# Fitting a nanobody to CutA, mutation by mutation

A surface that mixes carboxylates, exposed backbone and small nonpolar patches is awkward to bind. Its polar groups are already satisfied by water, so a binder must replace the hydrogen bonds it displaces while fitting closely over the rings and methyl groups between them. This was the problem posed by a site on the divalent-cation tolerance protein CutA from Alphaproteobacteria. Nothing was tested at the bench; all structures and effects on binding were computed predictions.

Target sequence: MSHSWTYTTWPDPDSAEAAAKQLIEEKLCACANVFRGMISVYRWQGKVETAQEAIMVLKTRTDLAPALCERIVALHPHDEPCVLSLPVDTAGSAAGFLDWIDRETRPSS

Starting nanobody: QLQLVESGGGLVQAGGSMRLSCAASRNIADFNMGWHRQAPGKQRELVAKIFRKGIYYADSVKGRFTISRDNTKNTVYLQMNSLKVEDTAVYYCAALDRERFKMYWGQGTQVTVSS

Predicted structure:
Amino acid sequence: MSHSWTYTTWPDPDSAEAAAKQLIEEKLCACANVFRGMISVYRWQGKVETAQEAIMVLKTRTDLAPALCERIVALHPHDEPCVLSLPVDTAGSAAGFLDWIDRETRPSS
Amino acid sequence: QLQLVESGGGLVQAGGSMRLSCAASRNIADFNMGWHRQAPGKQRELVAKIFRKGIYYADSVKGRFTISRDNTKNTVYLQMNSLKVEDTAVYYCAALDRERFKMYWGQGTQVTVSS
Repeated sequence: MSHSWTYTTWPDPDSAEAAAKQLIEEKLCACANVFRGMISVYRWQGKVETAQEAIMVLKTRTDLAPALCERIVALHPHDEPCVLSLPVDTAGSAAGFLDWIDRETRPSS
Repeated sequence: QLQLVESGGGLVQAGGSMRLSCAASRNIADFNMGWHRQAPGKQRELVAKIFRKGIYYADSVKGRFTISRDNTKNTVYLQMNSLKVEDTAVYYCAALDRERFKMYWGQGTQVTVSS
């Protein structure tokens, strides 16, 4: 079973935390980490801009990553949100934690 | 910098209708607008949003709720029809400044649907 982590950015920690709670409730990811105090630097309408944002990283099974991405896009306040899926190296990761991700993303019976 | 004030909540019987309003303190043409709700003991969830790609509705409200905006009044509405007991929640207006990526929240309005 392959695992992925999903890198996302959010306009504030409250919007990220609300989405995280909903995504975990829907069993689309096992956990989410929200990081406050990120400074985003980007080009928008011809100008380089800065914004104070939050990062959210989510851990899930690779087979759920597309559904997780679609759900994040649906919940996200931005038109074109940052949602990037990165693979987890199974051999280099703690097996018990990967097993925990599998258990927490199983549908309820 | 942006203030949002919800109104129109209250008590309604199941099967009834209610319209929520969200008055913004300035022009909202450049904002993505949405409604969220939080039922007792539950997580806050997105109900509907208006953004540049169109309009989104949560599956639980699709066909029953309609979000709209009147930019001349700086106001966003949520028309709620065929209300169910499970629609009981505090409803929050939300706005995203698309340019600055800054999120604003209202204080919420209580909607109670009785059987």

Residues are numbered sequentially along each chain, not by an antibody scheme. In the starting model, the nanobody's three binding loops (CDR1, CDR2 and CDR3) gathered around the target loop running from His76 to Glu80 and reached the nearby helix and strands. A script chose the mutations, and each variant was compared with the parent sequence, meaning the best design up to that point.

## R100K

Replacing Arg100 in CDR3 with lysine gave a variant that was inferior by the score. The arginine had only grazed the target's Ala51, and lysine preserved its charge, yet the variant could not be placed on CutA with confidence. So faint a contact did not explain the loss, and the parent sequence stood.

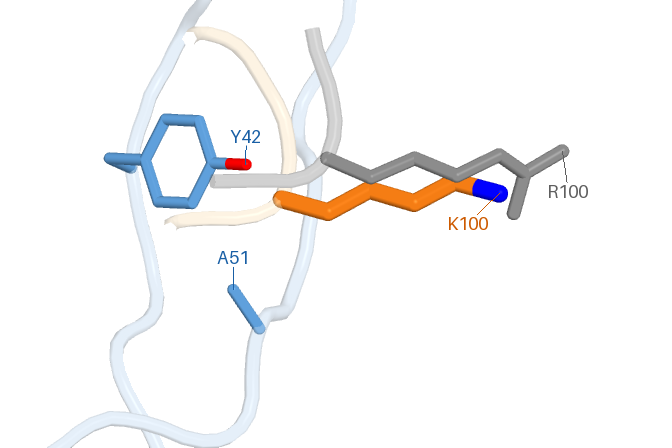
R100K is overlaid on the parent's pose, with the old side chain in gray, the new one in orange, and target residues Tyr42 and Ala51 in blue. Only one of the repeated predictions is pictured each time, with dashes for its possible hydrogen bonds; the text goes by what most predictions agree on, which may be fewer bonds.

## R52K

With lysine in place of Arg52 in CDR2, the nanobody was expected to be a weaker binder. Arg52 had rested against the target's Asp79, forming a salt bridge through its side chain and a hydrogen bond through its backbone. No reliable pose emerged for the variant, so Arg52 stayed. Positive charge alone was apparently not enough to preserve that arrangement.

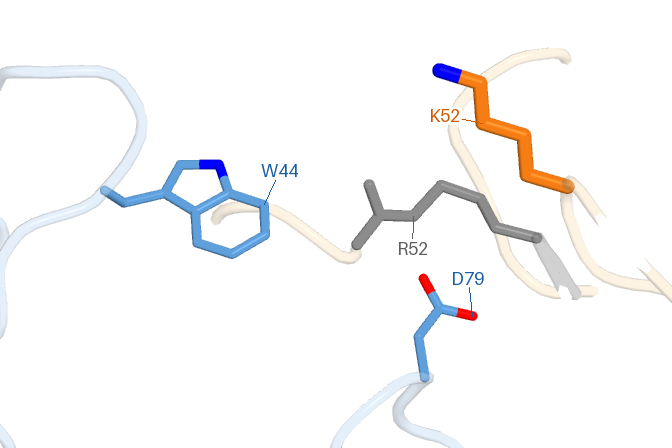
R52K is shown on the parent's pose beside target residues Trp44 and Asp79.

## R98S

The CDR3 mutation R98S was inferior by the score and was dropped. Arg98 had made only marginal contact with the target's Asp79, but with serine the binding mode became uncertain. Losing a positive charge near an acidic loop may have mattered, since electrostatic attraction extends beyond direct contact.

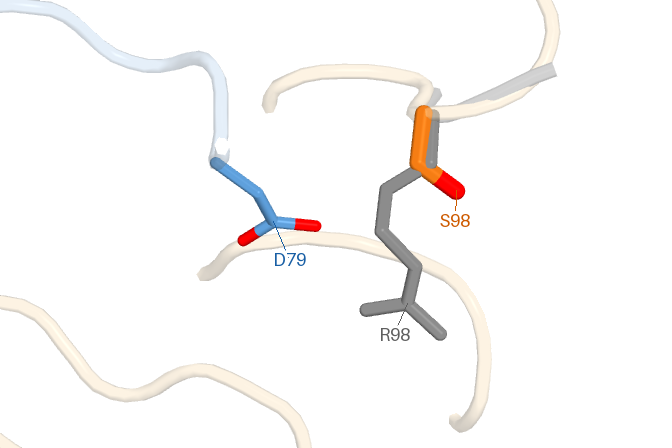
R98S is superimposed on the parent's pose near the target's Asp79.

## Y56L

Changing Tyr56 in CDR2 to leucine was expected to make a weaker binder. Tyrosine had hydrogen-bonded to Arg71 and lain against Ala74, both in a target helix. Leucine offers neither a hydroxyl nor a flat ring, which may be why the variant lacked a convincing pose. Tyr56 was retained.

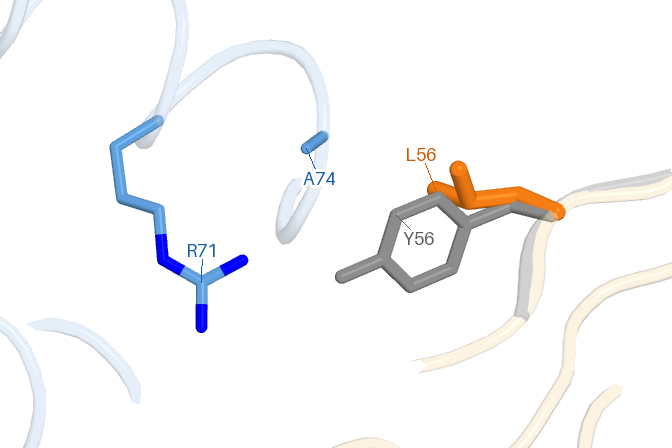
Y56L is laid onto the parent's pose with target residues Arg71 and Ala74.

## L96F

Phenylalanine at position 96 in CDR3 was superior to leucine by the score. Both side chains sat against the target's Pro11, Pro77 and His78. All of these partners are rings, and a broad aromatic face plausibly fitted them better than a branched side chain did. The gain came even though the binder's Phe101 lost contact with target Ala51, and its Met103 with target Asp12. This variant became the parent sequence.

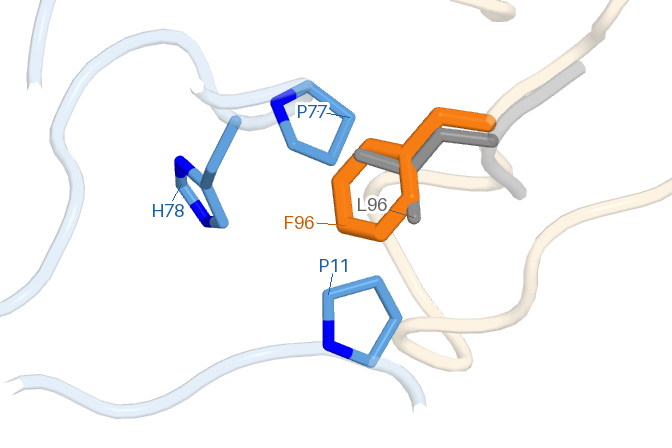
L96F is shown among target residues Pro11, Pro77 and His78.

## R52S

Serine in place of Arg52 in CDR2 left the score about level. In the updated parent, arginine lay against the target's Asp79 and hydrogen-bonded to it through the backbone. Serine kept the backbone bond and exchanged the packing for a side-chain hydrogen bond, apparently an even trade. The position therefore did not seem to need a positive charge, although the parent sequence kept Arg52.

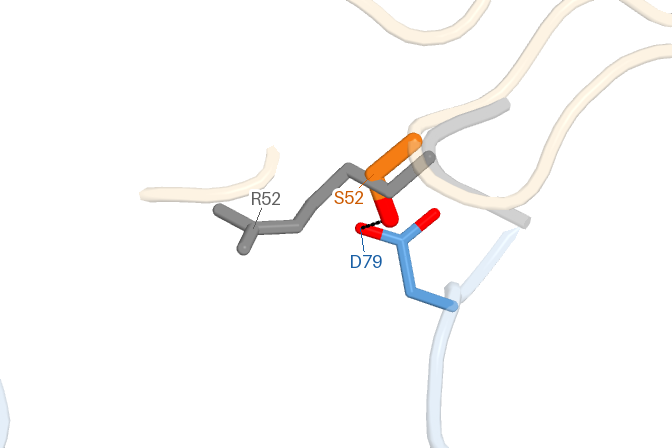
R52S is shown next to the target's Asp79.

## K49R

The K49R variant, altered in CDR2, was far inferior by the score and was discarded. Lys49 had donated hydrogen bonds to the backbone of the target's Val73, Ala74 and His76, where a helix gives way to a loop. A compact ammonium group suits the carbonyl oxygens exposed at such a helix end. Arginine's larger, planar head probably could not match that geometry, and no dependable pose was found.

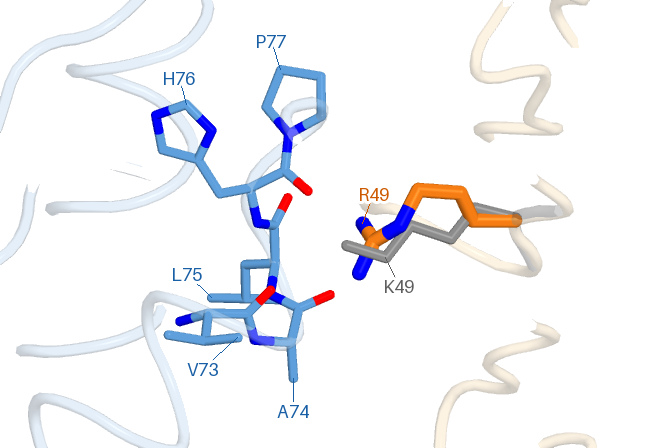
K49R is overlaid on the parent's pose beside the target segment from Val73 to Pro77.

## F51L and Y56W

Together, the CDR2 mutations F51L and Y56W were expected to give a weaker binder. Leu51 still touched the target's Asp79, as phenylalanine had. Trp56 kept the contact with target Ala74 but lost tyrosine's hydrogen bond to Arg71.

Elsewhere, the binder's Arg52 stopped packing against Asp79, and its Phe101 moved from target Tyr42 to Trp10 and Pro11. The missing hydrogen bond was a plausible cause, but neither mutation was tried alone, so the blame could not be divided. Neither was carried forward.

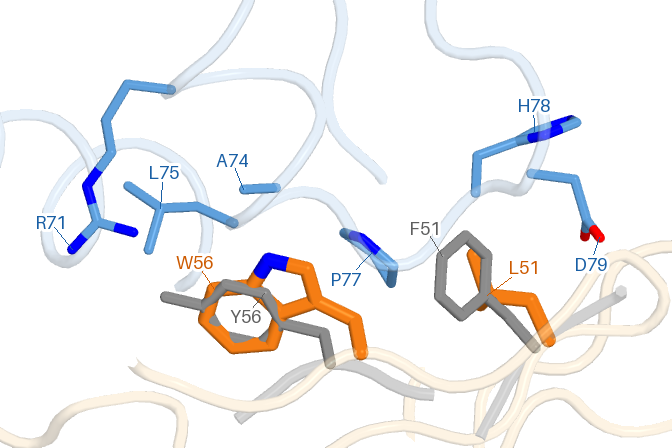
F51L and Y56W are shown with target residues including Arg71, Ala74 and Asp79.

## N32A

Trimming Asn32 in CDR1 to alanine produced a variant expected to be a much weaker binder. The asparagine had hydrogen-bonded to the target's Asp79 and to the backbone of Pro77. A methyl group can do neither, and the model no longer settled on a clear pose. This suggested that the amide helped anchor the nanobody to the target loop, and Asn32 remained.

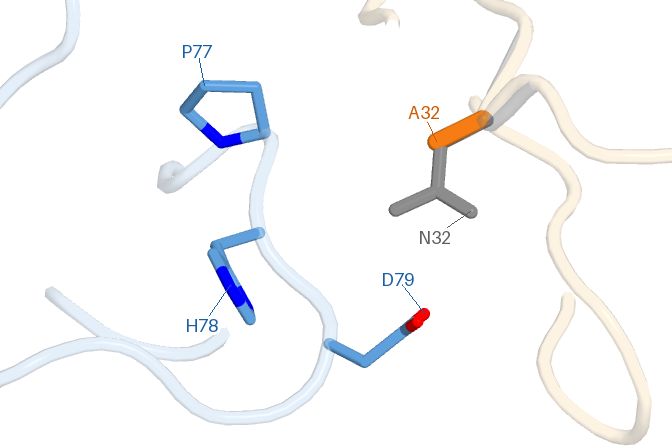
N32A is placed on the parent's pose near target residues Pro77, His78 and Asp79.

## K53N

By the score, K53N in CDR2 was roughly equivalent to the parent sequence, which stayed unchanged. Lys53 had leaned on the target's Glu80 and formed a salt bridge with it, whereas asparagine found no lasting partner. The binder's Arg52 also lost its packing and backbone hydrogen bond with target Asp79. These losses cost surprisingly little, perhaps because polar contacts near solvent barely repay the water they displace.

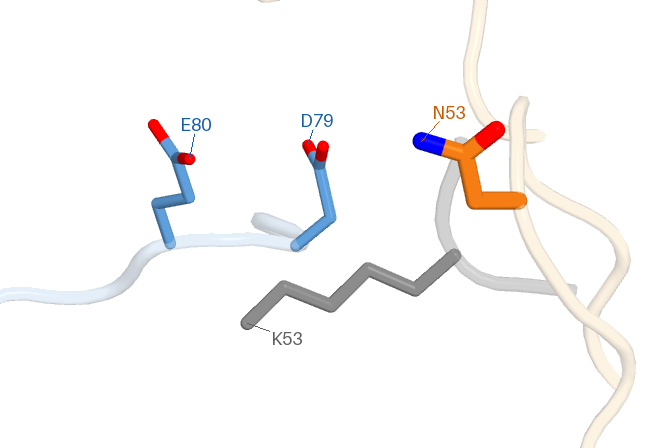
K53N is shown alongside target residues Asp79 and Glu80.

## F101Y

Tyrosine in place of Phe101 in CDR3 proved inferior by the score. Phenylalanine had contacted the target's Tyr42 and His78. Tyrosine kept His78, left Tyr42, and met Pro11, Ala51 and Glu53. Its added hydroxyl gained no hydrogen bond to the target, so it may have been partly buried without compensation. Touching more residues did not make a better design, and the mutation was set aside.

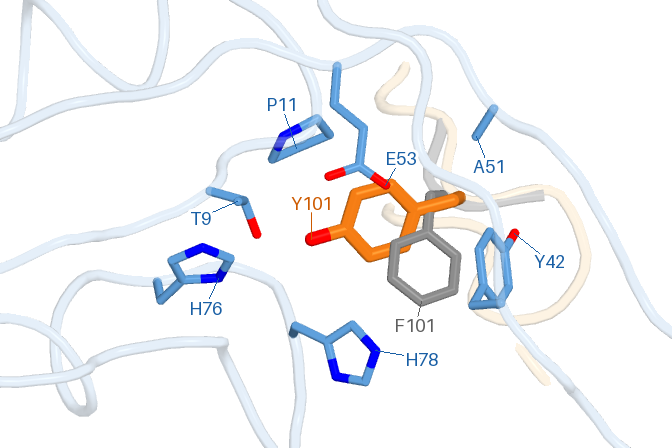
F101Y is shown amid target residues including Pro11, Tyr42, Ala51, Glu53 and His78.

## Y56P

The CDR2 mutation Y56P was far inferior by the score and was not kept. Proline removed the side chain that had reached the target's Arg71 and Ala74, and the variant had no trustworthy pose. Proline also restricts the backbone and lacks an amide hydrogen, so local distortion could explain why it fared worse than leucine had at this position.

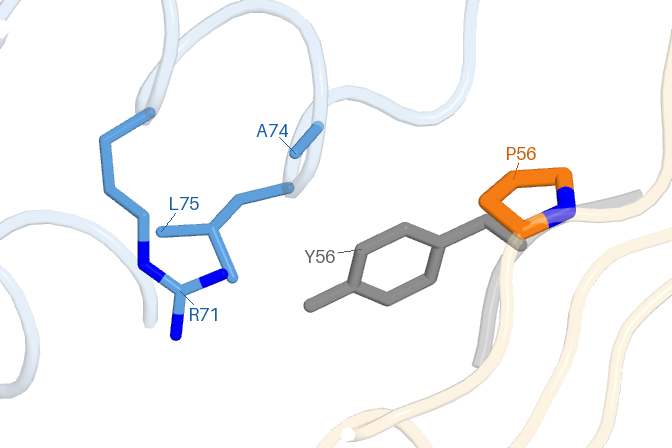
Y56P is shown with target residues Arg71, Ala74 and Leu75.

## M103F

A much weaker binder was expected when Met103 in CDR3 became phenylalanine. Methionine had nestled against the target's Pro11 and Pro77, while the variant's placement was uncertain. The binder's Phe96 already lay against those same prolines, and the remaining space may have suited a flexible chain better than another rigid ring. Met103 stayed.

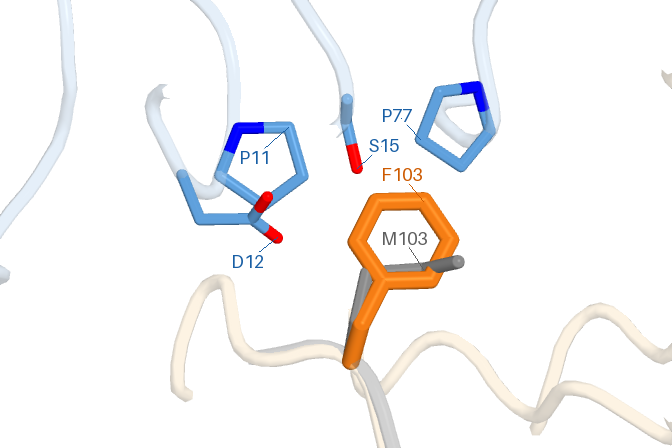
M103F is superimposed on the parent's pose with target residues Pro11, Asp12, Ser15 and Pro77.

## K49P

Substituting proline for Lys49 in CDR2 made the design far inferior by the score. Proline could not supply lysine's hydrogen bonds to the target backbone at Val73, Ala74 and His76, and it may also have strained the nanobody's fold. No clear binding mode remained, and lysine was kept. Taken with K49R, this pointed to a specific need for lysine's reach and compact charged tip.

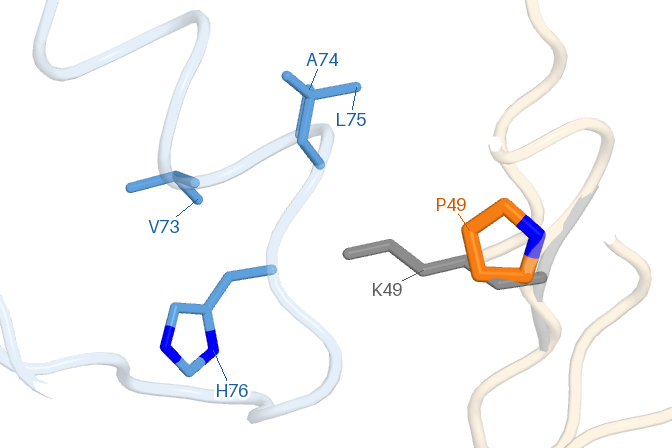
K49P is laid onto the parent's pose beside the target segment from Val73 to His76.

## R52S and R100K

Combining R52S in CDR2 with R100K in CDR3 gave a variant that was superior by the score. Ser52 again replaced arginine's packing against the target's Asp79 with a side-chain hydrogen bond, while preserving the backbone one. Where Arg100 had merely brushed target Ala51, Lys100 formed a salt bridge with Glu49. The binder's Phe51 lost its contact with Asp79.

On its own, R52S had been neutral, and R100K had been unfavorable before L96F was present. The benefit therefore seemed to depend on context and could not be assigned to either mutation alone. Both entered the parent sequence.

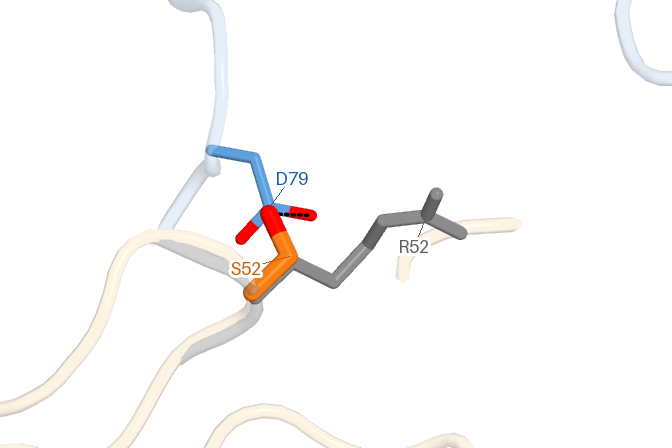
R52S, from the paired variant, is shown beside the target's Asp79.

## F101R

With arginine replacing Phe101 in CDR3, the nanobody was expected to be a stronger binder. In this parent, phenylalanine touched the target's Tyr42, Ala51, Glu53 and His78. Arginine gave up Ala51 and His78, stayed against Tyr42 and Glu53, and added a salt bridge to Glu53. Its flat, charged head probably suited an aromatic ring beside a carboxylate, offering a charge that both phenylalanine and tyrosine lacked.

The binder's Phe51 also regained contact with target Asp79, and its Arg98 came to rest on target Trp44. The mutation was carried forward.

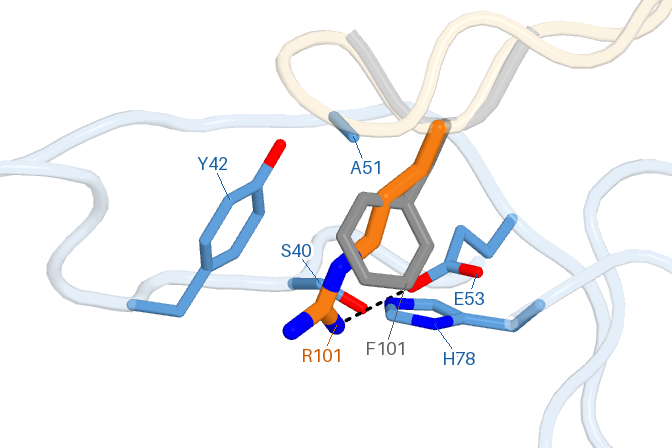
F101R is shown with target residues Ser40, Tyr42, Ala51, Glu53 and His78.

## The design carrying R52S, L96F, R100K and F101R

The best design overall combined R52S, L96F, R100K and F101R. It was far superior to the starting nanobody by the score, and its interface was predicted with confidence.

Final nanobody: QLQLVESGGGLVQAGGSMRLSCAASRNIADFNMGWHRQAPGKQRELVAKIFSKGIYYADSVKGRFTISRDNTKNTVYLQMNSLKVEDTAVYYCAAFDREKRKMYWGQGTQVTVSS

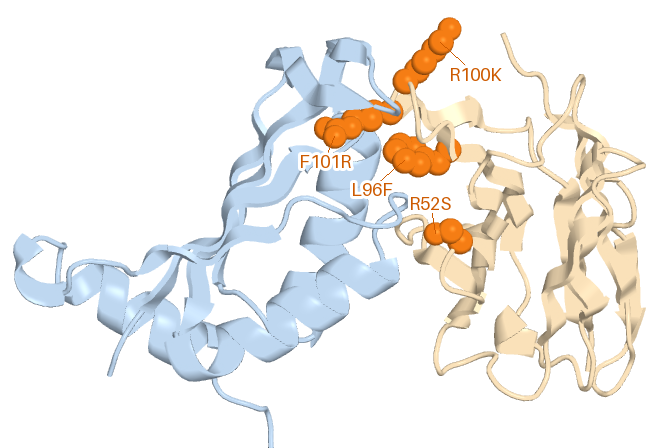
The whole final complex is shown with CutA in pale blue, the nanobody in pale orange, and the side chains that differ from the start as orange spheres.

## What CutA wanted from a binder

The predictions favored precise hydrogen bonding to the target's helix end and the loop after it. On the binder, this meant lysine at 49 for the exposed backbone, asparagine at 32 for Pro77 and Asp79, and tyrosine at 56 for Arg71 and Ala74. Over the target's prolines, they favored an aromatic ring at binder position 96 beside a flexible methionine at 103.

Where acidic and aromatic target residues lay together, the models favored arginine. The binder's Arg101 engaged Tyr42 and Glu53, and in the final complex its Arg98 lay against Trp44 and formed a salt bridge with Asp79. Binder position 52 accepted serine, and 53 tolerated asparagine. Lysine at 100 was favored only alongside Ser52 and Phe96, and its salt bridge did not persist in the final model.

The predictions argued against proline at binder positions 49 and 56, against removing the hydrogen-bonding groups at 32 and 56, and against tyrosine at 101 or phenylalanine at 103. They also disfavored treating lysine and arginine as interchangeable, since swaps at 49 and 52 preserved the charge yet weakened predicted binding.